# A helical minibinder against a Lactobacillus NlpC/P60 protein

The starting design is an 87-residue minibinder that rests its second, third and fourth helices against the strands and loops of its target, an NlpC/P60 family protein from Lactobacillus. All structures and effects described here come from computational prediction, not from measurement.

Target sequence: MSRLFKFTLATTIAVTGVVVSNSLKPVKAKAAGVIAKVNYVPGYGIAVWNNINGGHTTGQYLPHGSRWVVVKTSYDKQGRLWYDLGHNHWVLASYTVSDSTPVSQSASANTSVKASAQAIINFALKQQGKPYVYGAAGPSAFDCSGLTSYVYKQVTGRYIGRTTYNQLNAGTRVSVSQLQPGDLVFWGNYHVGIYIGNGQYIHSPQPGQSVTVANISSYYYPSYGVRVL

Starting binder sequence: MNKKERLIKILEFLKKEFPEHADDLQFLIGKAKSIESVEEFEEFLEGFEKSYEKVKNGEFKVDKKEKTLTYLIYKGLKALEKEMKKQ

Predicted starting complex, target first:
């Protein structure tokens, strides 16, 4: 048995990963509690976030079909509902169903889009730390549109264009308030990244820096997004 | 000297004053240096004003420090515009 205490309200571990044991409260739902069941893609998981506005992933993923006690709910700045599974471990409610609702048994068109978005984000996160180099499109270095092009090509096989300008036409224009994980996010026609949810994006920023996750800032707010998936 | 060089100096100063935002400000400095199209640079400048408007109107919630940084960038741009008209 791990050193973590069972059923403590201060326990931040509500996952099936490193510290997941029967000591966590994945099935602690009593009359007052709500159970959220992950409904994503069989064999895949959903990201856990430390904050619904301006946070980052915890690095934890909750498997499809896993069950968690919901401690709090909140809406982000984009109007999306989030569930806190304990100690600021947030997931998007849209990737969950009630405990009584069966989860998806096979991929659907909607489920395929969610799986593709998660795969885009997972692969993009693996590129962190690789340097910015003008004109580079991987595997070892990237400019802004080189990163997005590399990620989409590697994960989906789709070529979305090499330049920021070309990538404006890679899908459907969406507003910043409609951004979903996996969408391209643009500042004018001169910079692009990949939106990873929770007000965050990953990008290759500029010479002397490396691929990194950043928060959408108030002093440099994005212009729009493009939905490729 | 020119508008681009003056903006970069403003951002370099604020990068030192706001170390929690240094990486993001360094990104903006690099972008300012790299944008060669006049149209794209003017759009880049407009991005700061549009961002300030969202904070001023309560459309984007941020802490006091980030509000202050957003305001100081805006004020720096307005002061720069004033100085350029005197030339």
């Amino acid at each position: 048995m791990s050193r973590l205490f069972k059923f403590t309200l201060a326990t931040t571990i509500a996952v099936t990963g490193v510290v997941v044991s029967n000591s966590l409260k994945p099935v602690k739902a009593k009359a007052a509690g709500v159970i959220a069941k992950v409904n994503y893609v069989p064999g895949y998981g959903i990201a856990v976030w430390n904050n619904i506005n301006g946070g980052h992933t915890t690095g934890q993923y909750l498997p499809h079909g896993s069950r968690w006690v919901v401690v709090k709910t909140s809406y982000d700045k984009q109007g999306r509902l989030w569930y806190d599974l304990g100690h600021n471990h947030w997931v998007l409610a849209s990737y969950t169903v009630s405990d009584s609702t069966p989860v998806s048994q096979s991929a659907s068109a909607n489920t395929s889009v969610k799986a593709s978005a998660q795969a885009i984000i997972n692969f993009a996160l693996k590129q962190q730390g690789k340097p910015y180099v003008y004109g580079a499109a991987g595997p070892s270095a990237f400019d802004c549109s080189g990163l997005t092009s590399y990620v989409y090509k590697q994960v989906t096989g789709r070529y979305i264009g090499r330049t920021t300008y070309n990538q404006l036409n890679a899908g459907t224009r969406v507003s910043v308030s409609q951004l979903q994980p996996g969408d391209l996010v643009f500042w004018g026609n001169y910079h692009v990244g990949i939106y990873i949810g929770n007000g965050q994006y990953i990008h290759s920023p500029q010479p002397g820096q490396s691929v990194t996750v950043a928060n959408i800032s108030s002093y440099y707010y994005p212009s729009y997004g493009v939905r490729v998936l | 000297m020119n508008k681009k060089e003056r903006l970069i100096k403003i951002l370099e100063f604020l990068k030192k004053e706001f170390p929690e935002h240094a990486d993001d400000l360094q990104f903006l400095i690099g972008k300012a240096k790299s944008i060669e199209s006049v149209e794209e640079f003017e759009e880049f400048l407009e991005g700061f004003e549009k961002s300030y408007e969202k904070v001023k109107n309560g459309e984007f919630k941020v802490d006091k420090k980030e509000k202050t940084l957003t305001y100081l960038i805006y004020k720096g741009l307005k002061a720069l515009e004033k100085e350029m008209k005197k030339q």

The target's loop residue Tyr219 is surrounded by binder side chains, including His21, Asp24, Leu25, Ser51, Leu69, Thr70 and Ile73. Next to it, target Tyr220 meets binder Leu28, Phe44 and Phe48. Farther along, binder Phe27 lies against target His191, His203 and Pro205, while binder Lys31, Ile35 and Phe44 gather at target Tyr190.

Each trial edits the best binder so far, called the parent, and is judged against it. Every residue named here with a number above 87 belongs to the target, and all the others belong to the binder.

## Helices 2 and 3 against the target's tyrosines

Trial 1 makes the edit F48Y, and the predicted binding call is a large loss. In the parent, Phe48 of helix 3 sits against target Tyr220. Tyrosine adds only a hydroxyl, yet the variant cannot be placed reliably on the target. One plausible reading is that the site offers that hydroxyl neither room nor a hydrogen-bond partner.

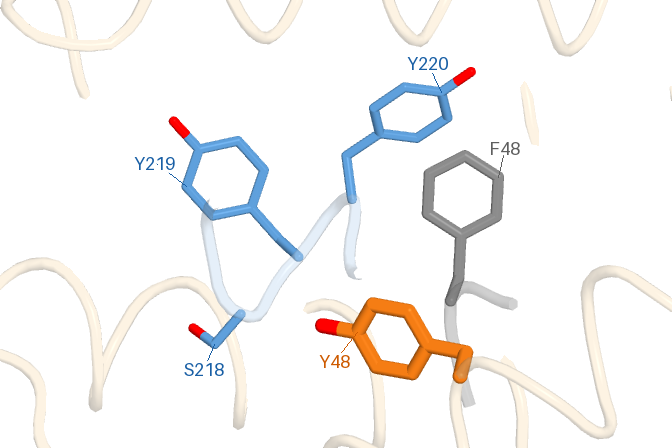
F48Y beside target Ser218, Tyr219 and Tyr220, with the old side chain gray, the new one orange and the target's residues blue. Only one of the repeated predictions is pictured each time, with dashes for its possible hydrogen bonds; the text follows the consensus of the predictions, so the two can differ.

With F27M and E66V in place in trial 2, the target is predicted to be engaged far worse than by the parent. Methionine replaces the flat ring lying on target His191, His203 and Pro205 with a flexible chain. In helix 4, valine cannot reproduce the hydrogen bonds from Glu66 to target Ser218. No dependable bound structure emerges, and either edit could be responsible.

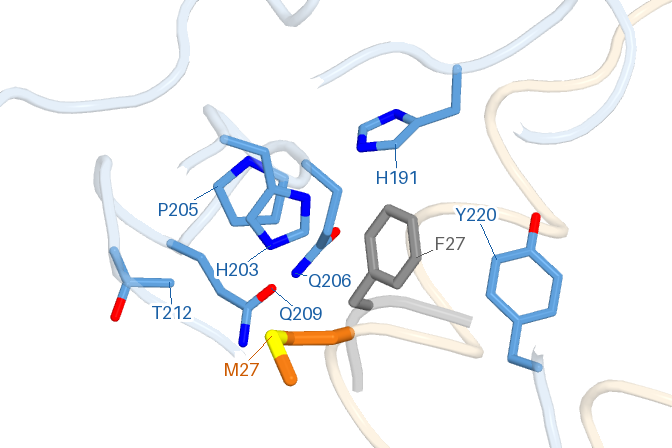
F27M laid onto the parent's pose, near target His191, His203 and Pro205.

With D24P and L25F in trial 3, computed binding comes out much weaker than for the parent. Both original helix 2 residues touch target Tyr219, and Asp24 hydrogen-bonds to it. Proline removes the carboxylate and may distort the helix, while phenylalanine may crowd the tyrosine. The variant's placement is too uncertain to check either idea.

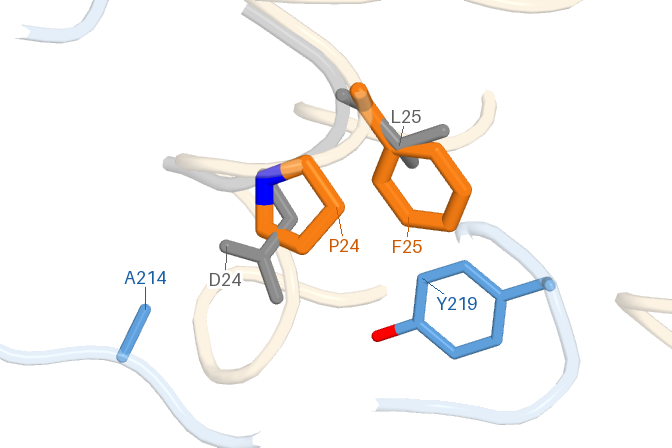
D24P and L25F beside target Ala214 and Tyr219.

For trial 4's variant, L28I with I35L, the predicted affinity improves. Ile28 keeps the leucine's contacts with target Tyr219 and Tyr220, and Leu35, in the loop after helix 2, stays on target Tyr190. Binder Glu43 newly reaches target Gly188. Both edits move a branch point without changing size, suggesting a subtle adjustment of fit, though neither can be credited alone. This variant becomes the parent.

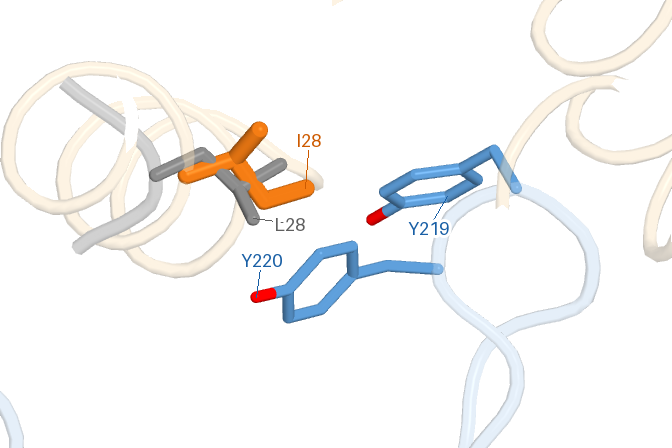
L28I beside target Tyr219 and Tyr220.

Trial 5 pairs F48E with V62L, a variant expected to bind far more weakly than the parent. Glutamate puts a charge where Phe48 covers target Tyr220, whereas the loop residue Val62 only grazes target Ser218. The new complex has no trustworthy arrangement. Given trial 1, a polar group at position 48 is the likelier culprit, although V62L may contribute.

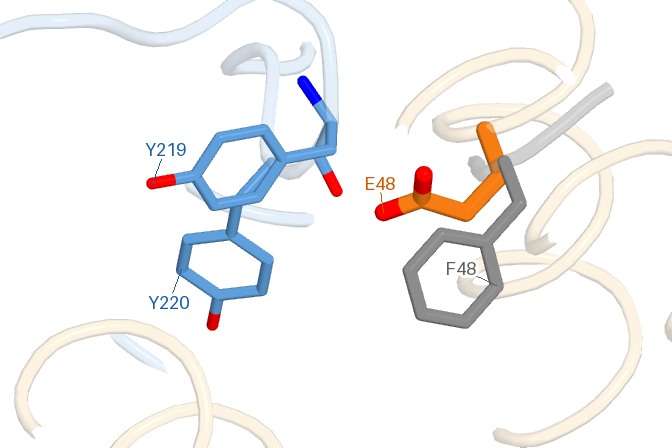
F48E beside target Tyr219 and Tyr220.

Under G47P, in trial 6, modelled binding to the target is improved. Gly47 in helix 3 makes no lasting contact, but Pro47 nestles against target Trp187 and Tyr220. The binder shifts: Ile28 leaves target Tyr219 and Tyr220, and Lys31 moves its hydrogen bond from target His191 to Tyr190. Proline often strains a helix, but its ring also fits well against aromatic faces, which probably outweighs any strain here. The edit is carried forward.

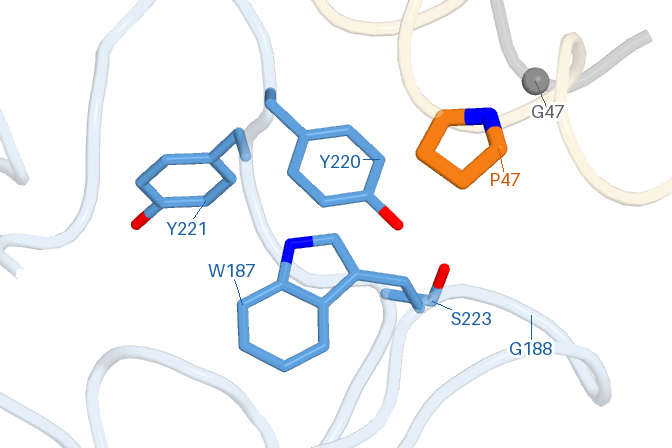
G47P among target Trp187, Gly188, Tyr220 and Tyr221.

## Helix 4 beside target Tyr219

In trial 7, the predicted call for T70A is a large loss of binding. Like the threonine, Ala70 touches target Tyr219, but with less surface to offer. Elsewhere, Ile28, Lys54 and Val55 gain contacts with the same target loop, while Lys31 and Glu40 lose target Tyr190. The smaller side chain may let the binder settle toward the loop at the expense of the other side.

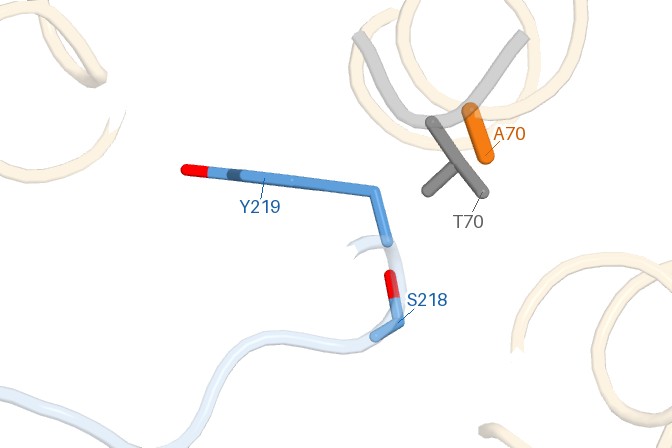
T70A beside target Ser218 and Tyr219.

With L69W in place in trial 8, the modelled binder engages the target far worse than the parent does. Trp69 lies against target Tyr219 just as Leu69 does, and Glu66 even gains a hydrogen bond to target Ser218. These contacts do not explain the loss, though the large indole may fit poorly in a space suited to leucine.

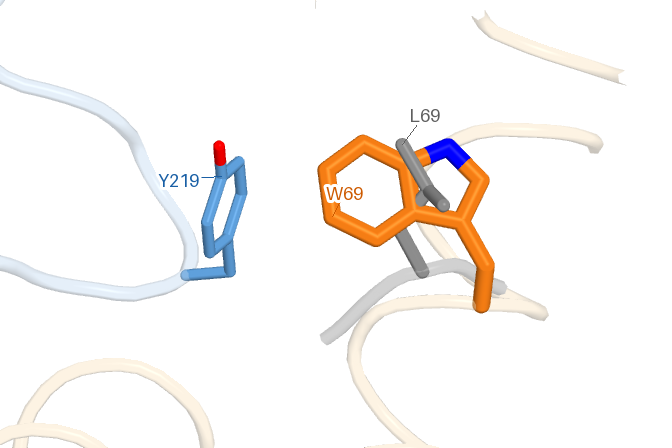
L69W beside target Tyr219.

## The flanks at target Gln209 and Tyr190

With Q26E and F44A in trial 9, predicted binding comes out weaker than for the parent. Glu26 in helix 2 keeps the glutamine's contact with target Gln209 and adds a backbone hydrogen bond to Gln206. Ala44 in helix 3 still touches target Tyr190 and adds a backbone bond there. Ile28 regains target Tyr219, but Lys31 loses its bond to Tyr190. The missing aromatic surface may outweigh the new bonds, though the added charge could also matter.

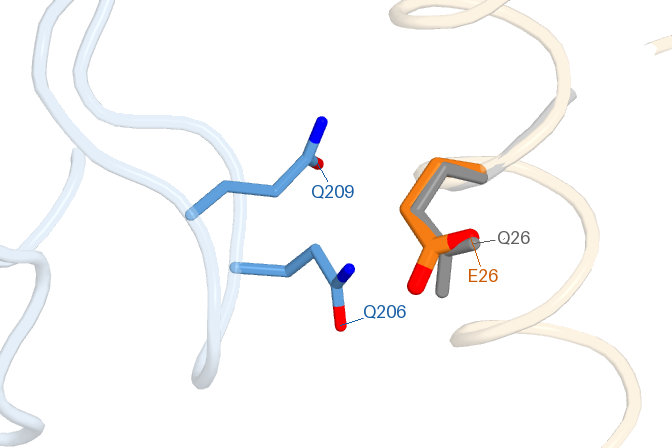
Q26E beside target Gln206 and Gln209.

## The polar rim around target Tyr219

For the H21W variant of trial 10, computed affinity declines sharply. His21 in helix 2 both touches target Tyr219 and hydrogen-bonds to it, and Trp21 keeps only the touch. Glu43 and Glu66 gain bonds to target Tyr165 and Ser218 respectively, while Glu40 loses Tyr190. Bonds made elsewhere apparently do not make up for what histidine supplies.

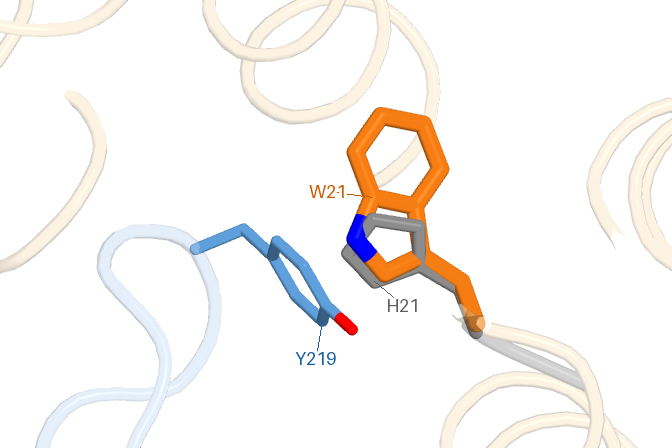
H21W beside target Tyr219.

Trial 11 combines D24I and V55P, and the variant is expected to show much weaker binding than the parent. Isoleucine cannot make Asp24's hydrogen bond to target Tyr219. Val55 only brushes target Ser218, but proline there could disturb helix 3. Without a reliable bound structure or a single-edit variant, both explanations stay open.

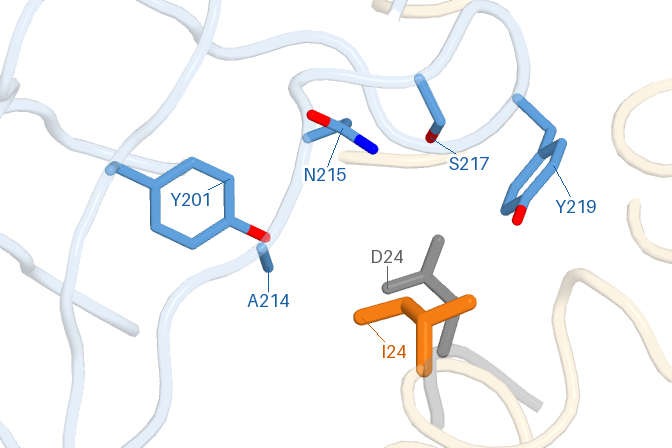
D24I laid onto the parent's pose, near target Asn215, Ser217 and Tyr219.

Under S51L, in trial 12, predicted binding is severely impaired. Ser51 of helix 3 tucks against target Tyr219 and hydrogen-bonds to the backbone of Tyr221. With leucine, the binder finds no convincing position. Leucine is bulkier and has no hydroxyl, so it probably both crowds the loop and deprives that backbone of a partner.

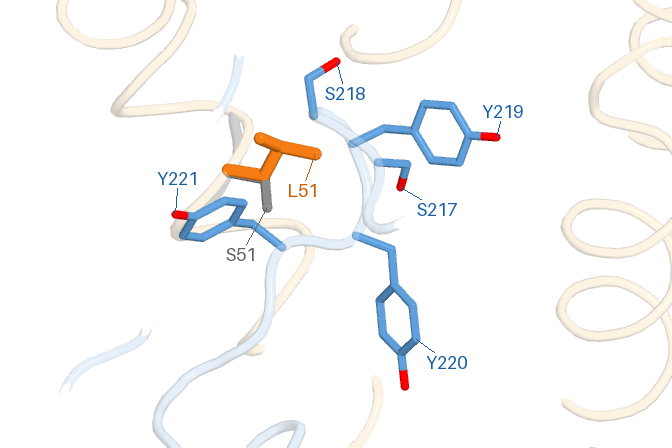
S51L laid onto the parent's pose, near target Tyr219, Tyr220 and Tyr221.

For H21F, in trial 13, the computed binding call is a large loss. Phe21 still meets target Tyr219, but histidine's hydrogen bond is gone and the binder shifts. Since tryptophan fares similarly, an aromatic ring alone seems insufficient here, and the well-placed nitrogen of histidine is the likely difference.

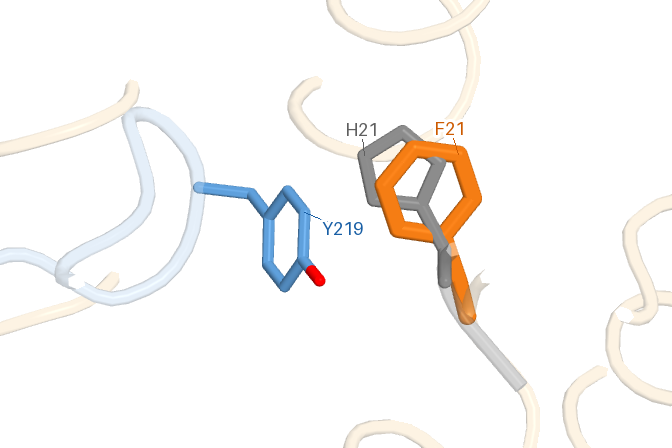
H21F beside target Tyr219.

## From target Tyr190 across to the Ser218 loop

With K31F and S34E in place in trial 14, predicted engagement of the target is far poorer than the parent's. Lys31 lies along target Tyr190 and hydrogen-bonds to it, whereas Phe31 contacts target Gln206 instead. Also in helix 2, Ser34 has no stable partner, and Glu34 merely skims target Pro207. Thr70 gains a bond to target Ser218. Leaving Tyr190 is a plausible cost, but the edits are not tested apart.

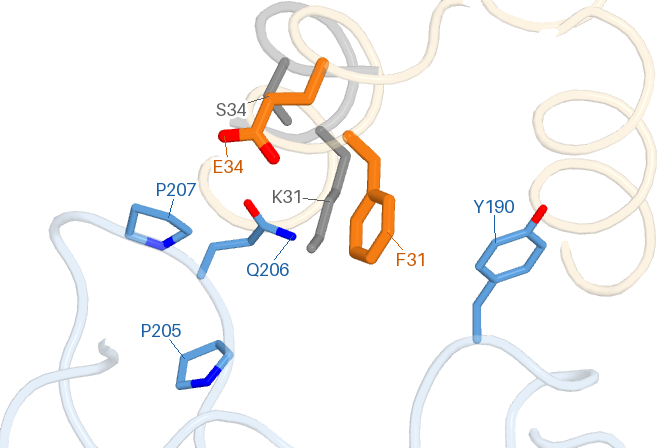
K31F and S34E near target Tyr190, Gln206 and Pro207.

With E17K and L35I in trial 15, modelled binding comes out stronger than for the parent. Position 17 in helix 1 has no persistent target contact before or after, and the restored Ile35 touches target Tyr190 more lightly than Leu35 does. The gains lie elsewhere, as Glu40 hydrogen-bonds to target Tyr190 and Thr70 to Ser218. The effect seems indirect, perhaps through charge or helix positioning, and cannot be assigned to either edit. Both pass into the new parent.

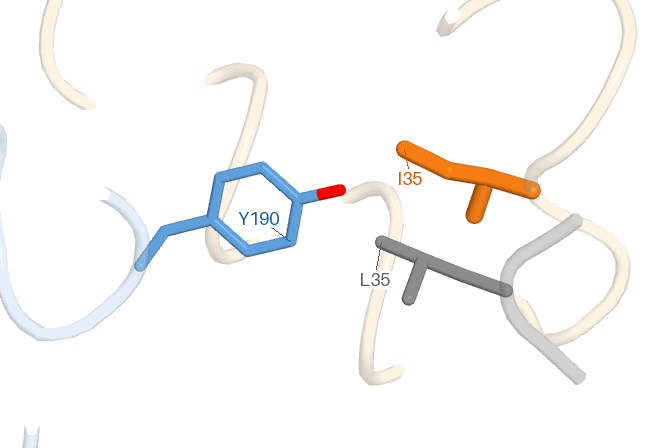
L35I beside target Tyr190.

For K31R with T70Y, in trial 16, predicted affinity falls steeply. Arg31 touches target Tyr190 without lysine's hydrogen bond, and Glu40 loses that tyrosine altogether. Tyr70 keeps threonine's bond to target Ser218 and its contact with Tyr219, and now also presses on Ser218. Gln26 leaves target Gln209, while Gln26 and Phe44 gain backbone bonds. The disrupted side-chain bonding around Tyr190 may explain the loss, and either larger residue could cause it.

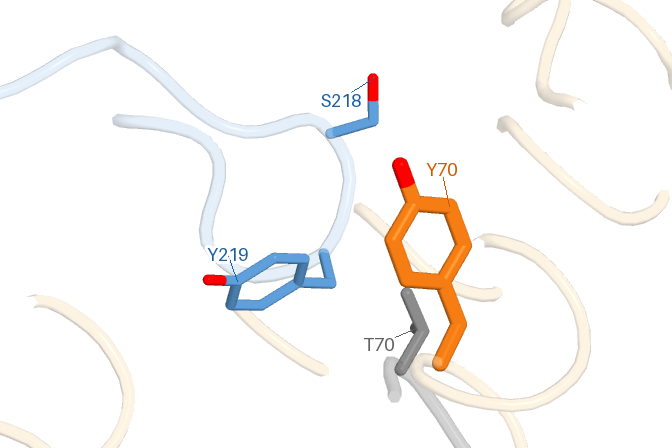
T70Y beside target Ser218 and Tyr219.

Trial 17 makes D24G and E43G, and this variant is expected to bind more weakly than the parent. Gly24 loses aspartate's hydrogen bond and scarcely reaches target Tyr219, while Gly43 in helix 3 retains little of glutamate's contact with Tyr190. Thr70 loses its bond to target Ser218, although Ser51 gains one to that residue's backbone. Glycine strips away contact surface and tends to loosen helices, so both edits may carry a cost.

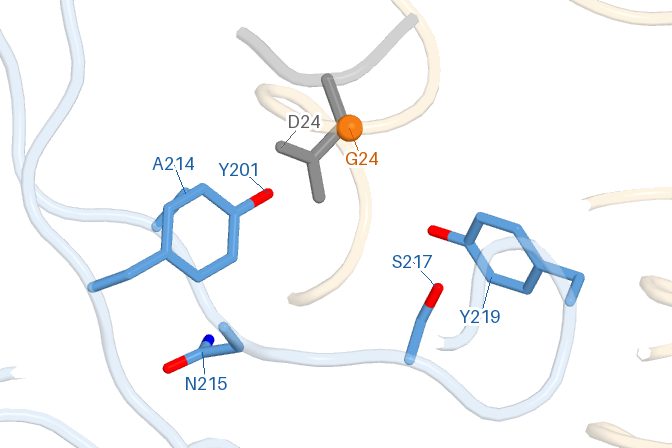
D24G near target Asn215, Ser217 and Tyr219.

## What the target wants from a binder

The best design is the variant from trial 15, predicted to bind far better than the start and with a confidently modelled interface. It carries E17K, L28I and G47P, with position 35 back at isoleucine.

Final binder sequence: MNKKERLIKILEFLKKKFPEHADDLQFIIGKAKSIESVEEFEEFLEPFEKSYEKVKNGEFKVDKKEKTLTYLIYKGLKALEKEMKKQ

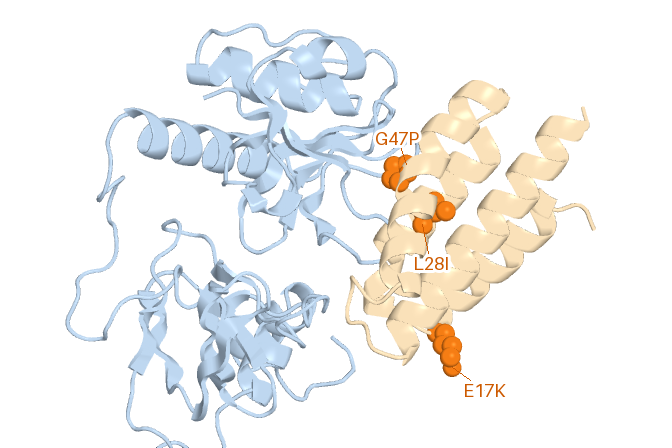
The whole final complex, with the target pale blue, the binder pale orange and the side chains that differ from the start as orange spheres.

The predictions favor a close-fitting collar around target Tyr219. Binder His21 and Asp24 supply hydrogen bonds, Leu69, Thr70 and Ile73 provide moderately sized walls, and the small Ser51 reaches the backbone of target Tyr221. Single edits support keeping His21, Ser51, Leu69 and Thr70. The case for Asp24 rests on paired edits, and Ile73 is untested.

At target Trp187 and Tyr220, the predictions favor nonpolar rings: binder Pro47 and Phe48, and probably Phe27. Target Tyr190 appears best served by hydrogen bonds from Lys31 and Glu40, with Phe44 alongside, although no trial isolates their contributions.

The changes to avoid, according to these predictions, are polar groups at position 48, extra bulk at 51 or 69, alanine at 70, and replacements that give up the hydrogen bonds at 21, 24 or 31. Several variants gain new bonds and still rank lower, so each added contact has to be weighed against what it displaces.